Designing a minibinder against an Oenococcus methyltransferase

The surface that the binder covers is made of short stretches of helix and neighbouring loops, with aromatic and aliphatic side chains lying among several arginines. It belongs to a SAM-dependent methyltransferase from Oenococcus, and the sequence shown may be just one domain of that protein. The binder is an 85-residue helical minibinder that meets it mainly through helices 2 and 3.

Target sequence: MMARNYEKLSEAYYDKIAARFDWSIDGLLSYPFKRLINHELHLQHGQQLLDVGCANGRLLALLNRQAKIQATGLDISAQMIALAKKRLPRGRFVCASAERLPFADGEFDYVICSASFHHFPDPDLFLQEAKRCLEKQGRLIIAEVNIPIFHDFYNRHVAATSEDGDVKAYRPSELSVLFQRNGWQIQKRRLIFQIQYYELSL

Starting binder sequence: VTSEEVERAFDRVQATARRLRRQARRLNGGTDDSDDAQFLPYLLDFLDVQRAEHAAEGANELAAQMLADIQKILDDMERDLDRRE

Here is the predicted structure of the unmutated complex.
Amino acid sequence: MMARNYEKLSEAYYDKIAARFDWSIDGLLSYPFKRLINHELHLQHGQQLLDVGCANGRLLALLNRQAKIQATGLDISAQMIALAKKRLPRGRFVCASAERLPFADGEFDYVICSASFHHFPDPDLFLQEAKRCLEKQGRLIIAEVNIPIFHDFYNRHVAATSEDGDVKAYRPSELSVLFQRNGWQIQKRRLIFQIQYYELSL
Amino acid sequence: VTSEEVERAFDRVQATARRLRRQARRLNGGTDDSDDAQFLPYLLDFLDVQRAEHAAEGANELAAQMLADIQKILDDMERDLDRRE
């Protein structure tokens, strides 16, 4: 049996809802992730940031208010990328898969993946590409759905209104193993209700 | 949908969320230990942000649909909480 093409499912879904994303249940569920990342990161002028799964660019725009960053966003949805460019015209936005990042070695001070990691069919490949693209002193930021705490809430209250291309829900122990086998060191971990937040270094 | 109708919908949804948070906390010994109780503070903060966006941008139809979807979630949560009492 052929595996589901989770990237195509995610692309189709988010293309459909792109225009209304900020006013949707998906927008609601993603909002705490953006707040946490903005609270945890302390940015400096001119830093190079990549947001993988950037959607309509709302997180990058928020971070750009903290400091004037060099923002780059990548998303599989062309409609999301179009909205992101409109929101942050000076940013670089690329419609592509997270499995091969079309960026130079060592280009970024931060690589961020907010509420998107569970869509990647090959998380090891993403983690290797993030390592390649990250400057040696840089940080990979992963903010991901925390299950089982959130699983019961989602199944009881949200599942009927959400249609996306989820690949896998990760427990903290599973993410820790994934990070370590790809050579990442966990510098910070926060477990806050539906969010598992990680700052990773080489 | 009018801006006034959307504002009243925000009032109703936010009031419901605050009430359910109090109910969930009572059932959990005054804490936000359940995932239902922990979700509601984030929802209320999100609603404050979106309400300010609505006031600035006037996205009546999108706001109304969002509020209706959230109300369905709150109605389901209320039924679950009522069963636990």
């Amino acid at each position: 049996m052929m595996a589901r093409n989770y990237e195509k499912l995610s692309e189709a879904y988010y293309d459909k809802i792109a225009a209304r994303f900020d006013w949707s249940i998906d927008g609601l569920l993603s909002y705490p992730f953006k707040r946490l990342i903005n609270h945890e990161l302390h940015l400096q002028h001119g830093q190079q940031l990549l947001d993988v799964g950037c959607a309509n660019g709302r997180l990058l725009a928020l971070l750009n208010r903290q400091a004037k960053i060099q923002a780059t966003g990548l998303d599989i949805s062309a409609q999301m990328i179009a909205l992101a460019k409109k929101r942050l015209p000076r940013g670089r936005f690329v419609c592509a898969s997270a499995e091969r990042l079309p960026f130079a070695d060592g280009e970024f001070d931060y690589v961020i993946c907010s509420a998107s990691f569970h869509h990647f069919p090959d998380p090891d490949l993403f983690l290797q590409e993030a390592k390649r693209c990250l400057e040696k002193q840089g940080r990979l930021i992963i903010a991901e759905v925390n299950i089982p705490i959130f699983h019961d809430f989602y199944n009881r209250h949200v599942a009927a209104t959400s249609e996306d291309g989820d690949v896998k829900a990760y427990r903290p122990s599973e993410l820790s193993v994934l990070f370590q086998r790809n050579g990442w060191q966990i510098q910070k971990r926060r477990l806050i209700f539906q969010i598992q937040y990680y700052e990773l270094s080489l | 949908v009018t801006s006034e109708e959307v504002e009243r919908a925000f009032d109703r949804v936010q009031a419901t969320a605050r009430r359910l948070r109090r109910q969930a906390r009572r059932l959990n010994g005054g804490t936000d230990d359940s995932d239902d109780a922990q979700f509601l503070p984030y929802l209320l903060d999100f609603l404050d942000v979106q309400r300010a966006e609505h006031a600035a941008e006037g996205a009546n139809e999108l706001a109304a649909q969002m509020l209706a979807d959230i109300q369905k979630i709150l109605d389901d949560m209320e039924r679950d909480l009522d069963r636990r009492e």

Every structure and outcome here is a computer prediction, and none has been confirmed by experiment. Each variant is made from, and compared with, the working design, meaning the best one so far. Mutations are always in the binder.

1. Is the Phe39→Trp + Met66→Ile variant predicted to bind less well than the working design? Yes, far weaker binding is predicted, with no reliable placement on the target. Phe39, in helix 2, rests against the target's Leu28, Phe153 and Phe193, while Met66, in helix 3, lies on the target's Trp23. Tryptophan may be too bulky for the first site and branched isoleucine too stiff for the second, but the two effects cannot be separated.

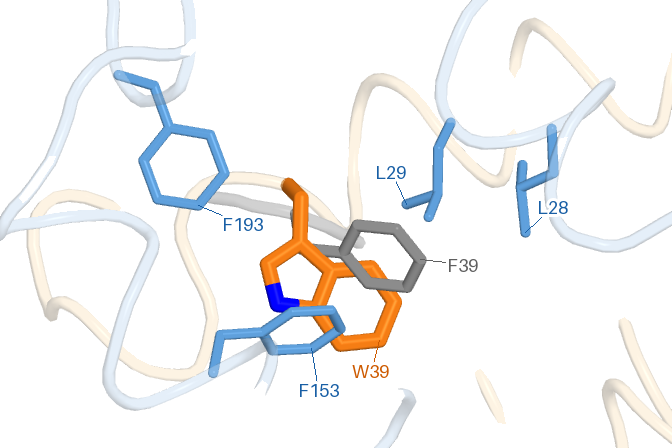
Phe39→Trp overlaid on the working design's pose near Leu28, Phe153 and Phe193, with the old side chain gray, the new one orange and target residues blue. Here and below, any dashes link polar atoms that lie close in one sampled model; some don't hold up in repeat predictions, and the text doesn't count them.

2. Does Phe39→Tyr tend to improve or spoil predicted binding? It spoils it badly, and no convincing complex emerges. The only addition is a hydroxyl on the ring that sits among the target's Leu28, Phe153 and Phe193. This nonpolar patch probably has little room for it and no good hydrogen-bond partner, which fits the result with the larger tryptophan too.

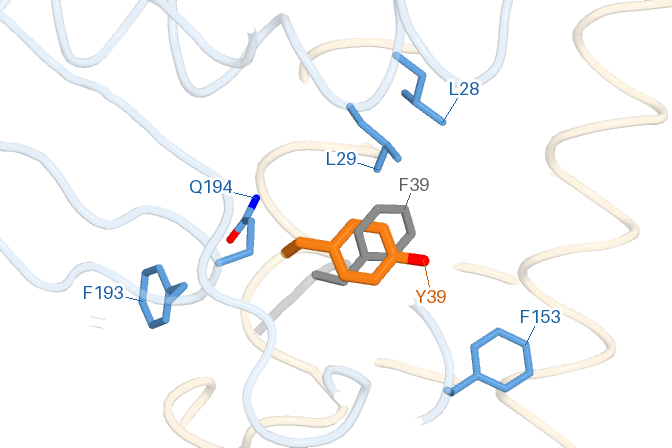
Phe39→Tyr beside the target's Leu28, Leu29, Phe153 and Phe193.

3. Is predicted binding gained or reduced with Gln38→Lys? It is greatly reduced, and the binder's position becomes uncertain. Gln38, in helix 2, lies against the target's Phe193. Lysine swaps a neutral amide for a positive charge, which may be unwelcome on a surface bearing several arginines, though the Phe193 contact alone does not explain so large a loss.

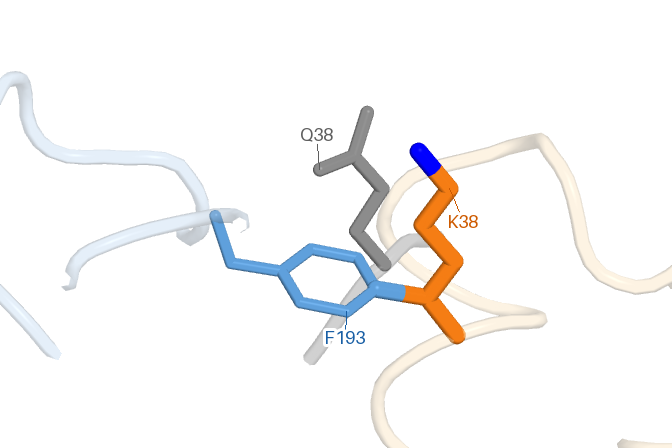
Gln38→Lys next to the target's Phe193.

4. Would Tyr42→Phe + Asp76→Asn be expected to weaken binding? No, better binding is expected, and this variant becomes the working design. Tyr42, in helix 2, rests on the target's Pro32, and Phe42 keeps that contact while also reaching Phe193. In helix 3, Asp76 grazes the target's Arg156 and His157, whereas Asn76 grazes only His157. A ring without a hydroxyl plausibly suits these nonpolar neighbours better, but either mutation could supply the gain.

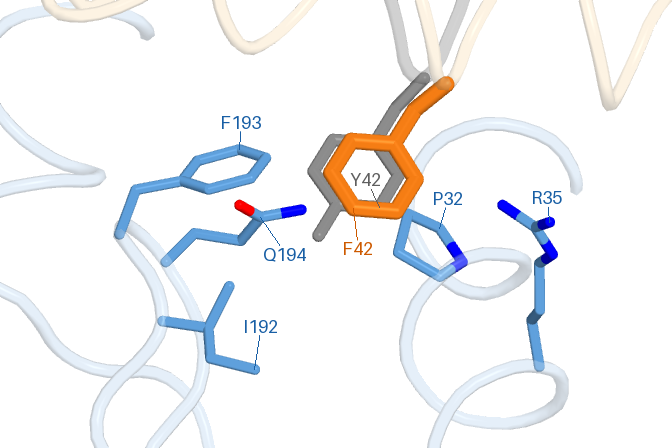
Tyr42→Phe among the target's Pro32, Arg35 and Phe193.

5. Does Gln50→Leu + Glu53→Tyr help or harm binding in the model? It harms it severely, leaving no dependable binding arrangement. Both helix 2 residues lie against the target's Trp23. Gln50 also hydrogen-bonds to the target's Arg58 and the backbone of Asp22, and Glu53 forms a salt bridge with Arg58. Leucine cannot make those hydrogen bonds and tyrosine lacks the charge, so extra hydrophobic surface seems a poor exchange for this polar network.

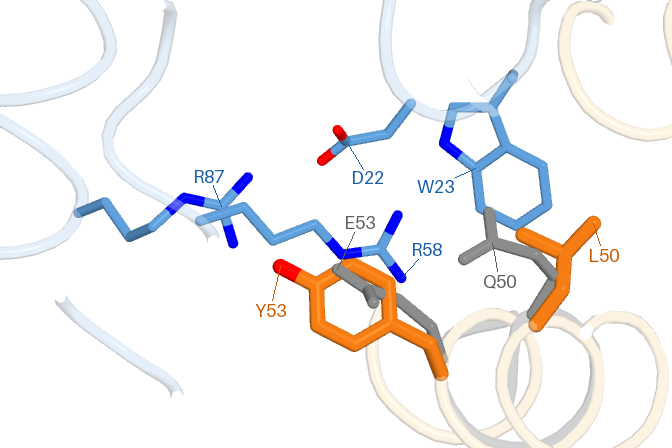
Gln50→Leu + Glu53→Tyr overlaid on the working design's pose near the target's Asp22, Trp23 and Arg58.

6. Is binding computed to rise or fall with Phe46→Lys + Gln50→Asn? It falls steeply, and the model cannot seat the binder with confidence. Phe46, in helix 2, covers the target's Gly27, Leu28 and Tyr31, a largely nonpolar site ill suited to a charge. Asparagine keeps the amide of Gln50 but is one carbon shorter, so it may not reach the target's Asp22 and Arg58. Either change could be responsible.

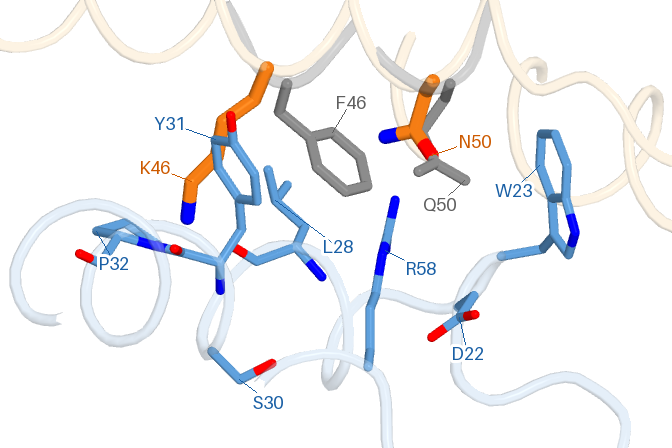
Phe46→Lys + Gln50→Asn overlaid on the working design's pose near the target's Asp22, Trp23, Leu28, Tyr31 and Arg58.

7. Would the Asp35→Ser variant be expected to bind less well? Yes, much weaker binding is predicted, without a trustworthy docked position. In the working design Asp35, in helix 2, touches the target's Phe153 and sits close to the like-charged Asp152. Serine should relieve that repulsion, so the contacts do not readily explain the loss. Its modest tendency to form helix is one possible cause.

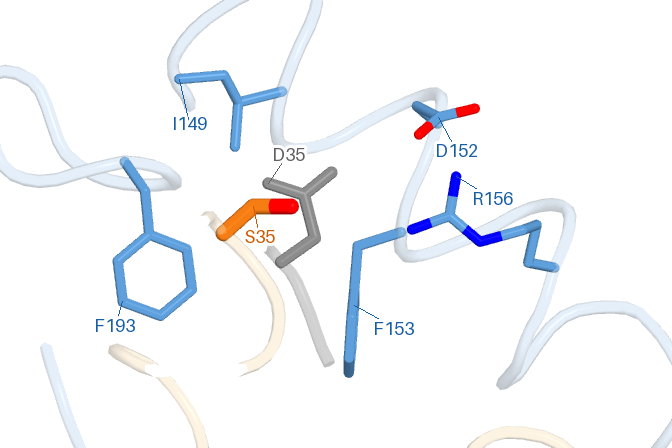
Asp35→Ser near the target's Asp152, Phe153 and Arg156.

8. Does Leu62→Met + Ala63→Ser tend to improve or spoil modelled binding? It spoils it heavily, and no clear binding mode remains. In helix 3, Leu62 leans on the target's Arg20 and Trp23, and Ala63 also touches Trp23. Methionine is a fairly mild replacement, whereas serine brings a hydroxyl to a close contact with the ring and favors helix less. Serine is thus a reasonable suspect, though it is not tested alone.

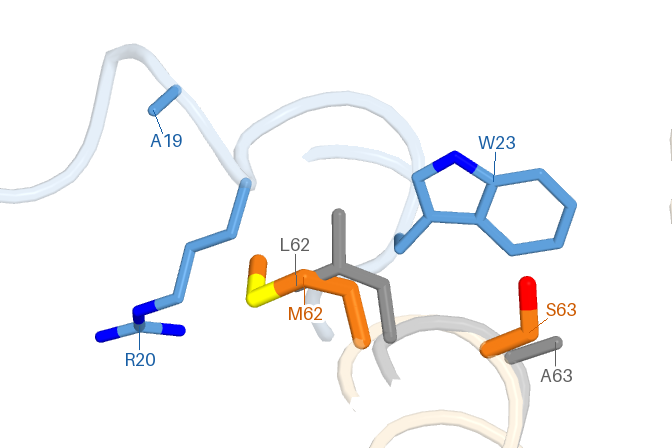
Leu62→Met + Ala63→Ser overlaid on the working design's pose beside the target's Ala19, Arg20 and Trp23.

9. Is predicted binding gained or reduced with Phe10→Asp + Asn76→Asp? It is sharply reduced, and the complex is no longer well defined. Phe10, in helix 1, only brushes the target's Trp23, and Asn76 only brushes His157, so lost contacts explain little. The starting design accommodates Asp76, which points toward position 10, where replacing a large hydrophobic ring with a charge may disturb the binder's own fold.

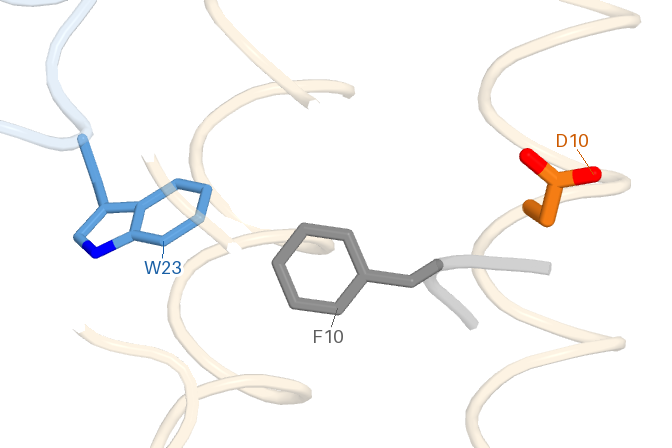
Phe10→Asp near the target's Trp23.

10. Is the Asp35→Tyr + Ala63→Met variant expected to bind less well than the working design? Yes, far poorer binding is expected, with no settled position on the target. Both mutations add bulk where a short side chain already touches an aromatic ring: Asp35 against the target's Phe153, and Ala63 against Trp23. Crowding at either site could hold the helices away from the surface.

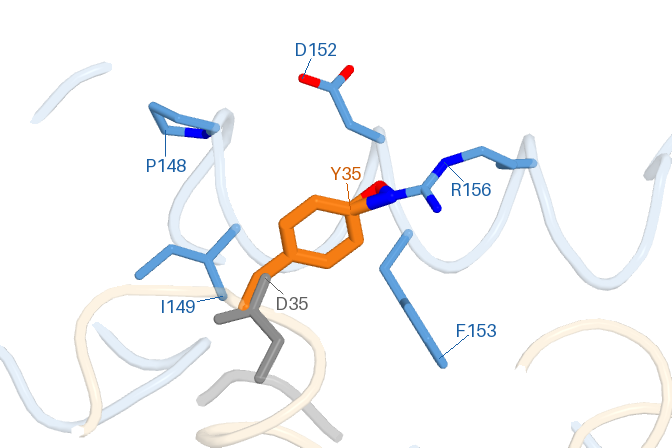
Asp35→Tyr among the target's Ile149, Asp152, Phe153 and Arg156.

11. Does Met77→His + Asp80→Leu strengthen or weaken predicted binding? It weakens it greatly, and the model finds no credible fit. Toward the end of helix 3, Met77 rests on the target's His157 and Asp80 pairs with Arg156. Leucine cannot form that salt bridge, and histidine replaces a flexible nonpolar chain with a rigid polar ring. Both may contribute.

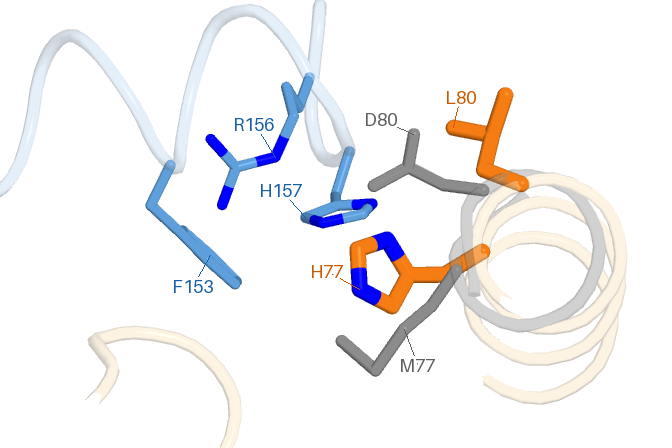
Met77→His + Asp80→Leu overlaid on the working design's pose near the target's Phe153, Arg156 and His157.

12. Is binding computed to grow or shrink with Phe42→Tyr + Gln50→Ala? It shrinks drastically, leaving the binder's placement in doubt. Tyrosine restores a hydroxyl to the ring lying on the target's Pro32 and Phe193, while alanine cannot hydrogen-bond to Asp22 or Arg58 as Gln50 does. Since the starting design accommodates Tyr42, losing Gln50 is the likelier cause. That reading fits the leucine and asparagine variants, although each also carries a second mutation.

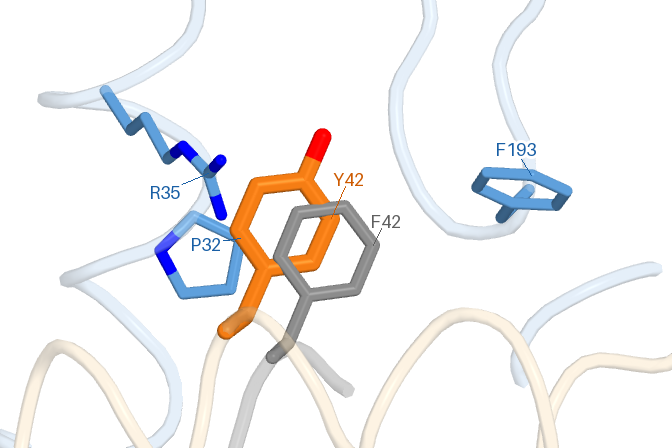
Phe42→Tyr beside the target's Pro32, Arg35 and Phe193.

13. Is weaker binding predicted for Leu43→Gln + Asp45→Ser? Yes, a large loss is predicted, and no reliable complex forms in the model. In helix 2, Leu43 meets the target's Leu28, while Asp45 hydrogen-bonds to Tyr31 and makes a salt bridge with Arg35. Glutamine puts a polar group into a hydrophobic contact and serine gives up the charge, so each plausibly does damage.

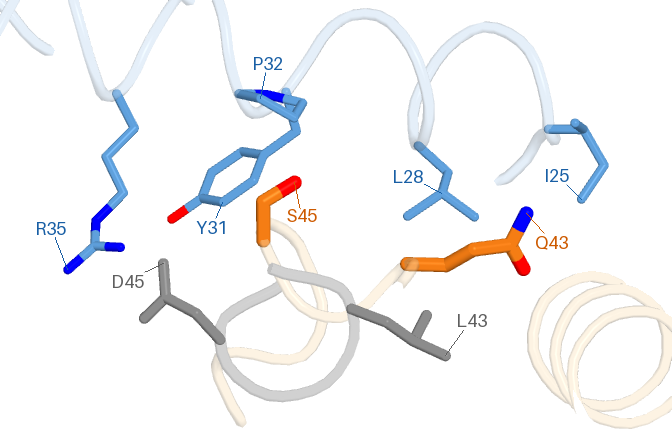
Leu43→Gln + Asp45→Ser overlaid on the working design's pose near the target's Leu28, Tyr31 and Arg35.

14. Does Phe42→Ile + Glu53→Leu tend to improve or spoil predicted binding? It tends to spoil it, and the binder adopts a different pose. Phe42 lies on the target's Pro32 and Phe193, but Ile42 ends up against Ile25 and His157. Glu53 touches the target's Trp23 and pairs with Arg58, whereas Leu53 lands on Ile149 and Phe193. The ring and the salt bridge may help fix the original orientation, and the new hydrophobic contacts apparently do not compensate.

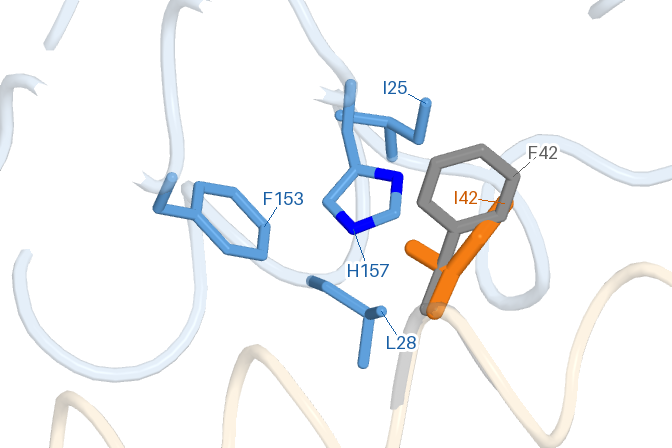
Phe42→Ile near the target's Ile25, Leu28 and His157, with the earlier binder overlaid on the variant's pose.

15. Is predicted binding gained or reduced with Asp35→Ala + Leu62→Lys? It is gained, and both mutations pass into the working design. Ala35 only skims the target's Phe153 and Arg156 and carries no charge to repel Asp152. Lys62 keeps leucine's contacts with the target's Arg20 and Trp23 and adds a hydrogen bond to the backbone of Ala19. Because serine at position 35 fares badly, removing the charge is not enough by itself. Alanine's helix preference, the new hydrogen bond, or both may matter.

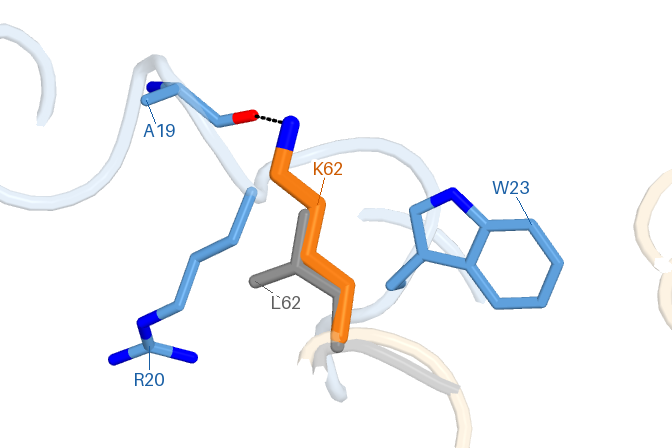
Leu62→Lys beside the target's Ala19, Arg20 and Trp23.

16. Would the Phe46→Tyr + Ile70→Asn variant be expected to bind less well? Yes, it is expected to bind far less well, with no definite pose. Tyrosine adds a hydroxyl where Phe46 fits against the target's Gly27, Leu28 and Tyr31, a site that may dislike polar groups, as the lysine variant also suggests. Ile70, in helix 3, makes only glancing contact with the target's Ile25, but asparagine there could loosen the binder's own packing.

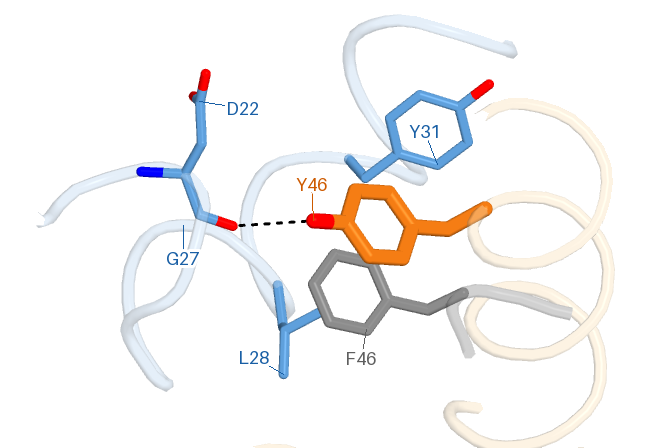
Phe46→Tyr among the target's Asp22, Gly27, Leu28 and Tyr31.

17. Does Pro41→Leu help or harm binding in the model? It helps, and the mutation is kept. Neither proline nor leucine at this position makes lasting contact with the target, so the benefit is presumably indirect. Proline lacks the backbone hydrogen that a helix needs, and leucine may steady helix 2 right between the contact residues Phe39 and Phe42.

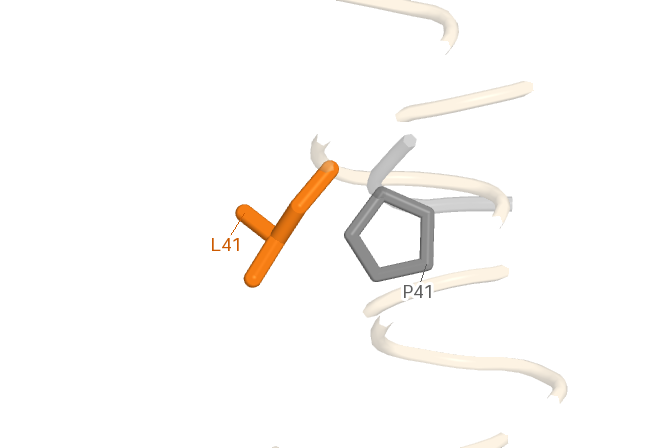
Pro41→Leu, with no target residue close enough to be drawn.

The best design overall carries Asp35→Ala + Pro41→Leu + Tyr42→Phe + Leu62→Lys + Asp76→Asn. It is predicted to bind far better than the starting design, and its interface is modelled with confidence.

Final binder sequence: VTSEEVERAFDRVQATARRLRRQARRLNGGTDDSADAQFLLFLLDFLDVQRAEHAAEGANEKAAQMLADIQKILDNMERDLDRRE

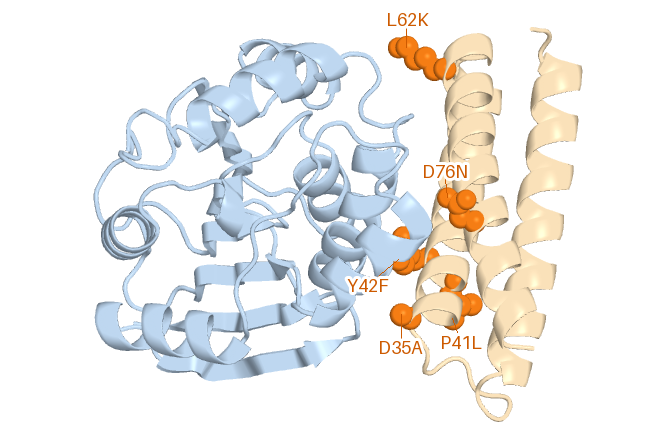
The whole final complex, with the target pale blue, the binder pale orange and side chains that differ from the start as orange spheres.

What does this target want from a binder? The predictions favor a nonpolar face on helix 2, with Phe39, Phe42, Leu43 and Phe46 gathered around the target's Leu28 and extending to Tyr31, Pro32 and Phe153. The evidence is most direct for Phe39, where even an added hydroxyl is costly. Helix 3 continues the cover with Ile70 on the target's Leu28, Ile73 on Ile25 and Met77 on His157. The target's Trp23 is surrounded by the binder's Gln50, Glu53, Ala59, Lys62, Ala63 and Met66.

Around these contacts, the predictions favor polar side chains of the right length and charge: Gln50 for the target's Asp22 backbone and Arg58, Asp45 for Tyr31 and Arg35, Asp36 and Asp80 for Arg156, and Lys62 for the Ala19 backbone. They also favor neutral Gln38 against the target's Phe193 and helix-forming residues at positions 35 and 41.

The predictions argue against lysine at 38, serine at 35 and proline at 41. Less certainly, because these mutations come in pairs, they discourage polar groups on the hydrophobic face, added bulk at 35 or 63, a charge in place of Phe10, and trading the interface's hydrogen bonds and salt bridges for hydrophobic side chains.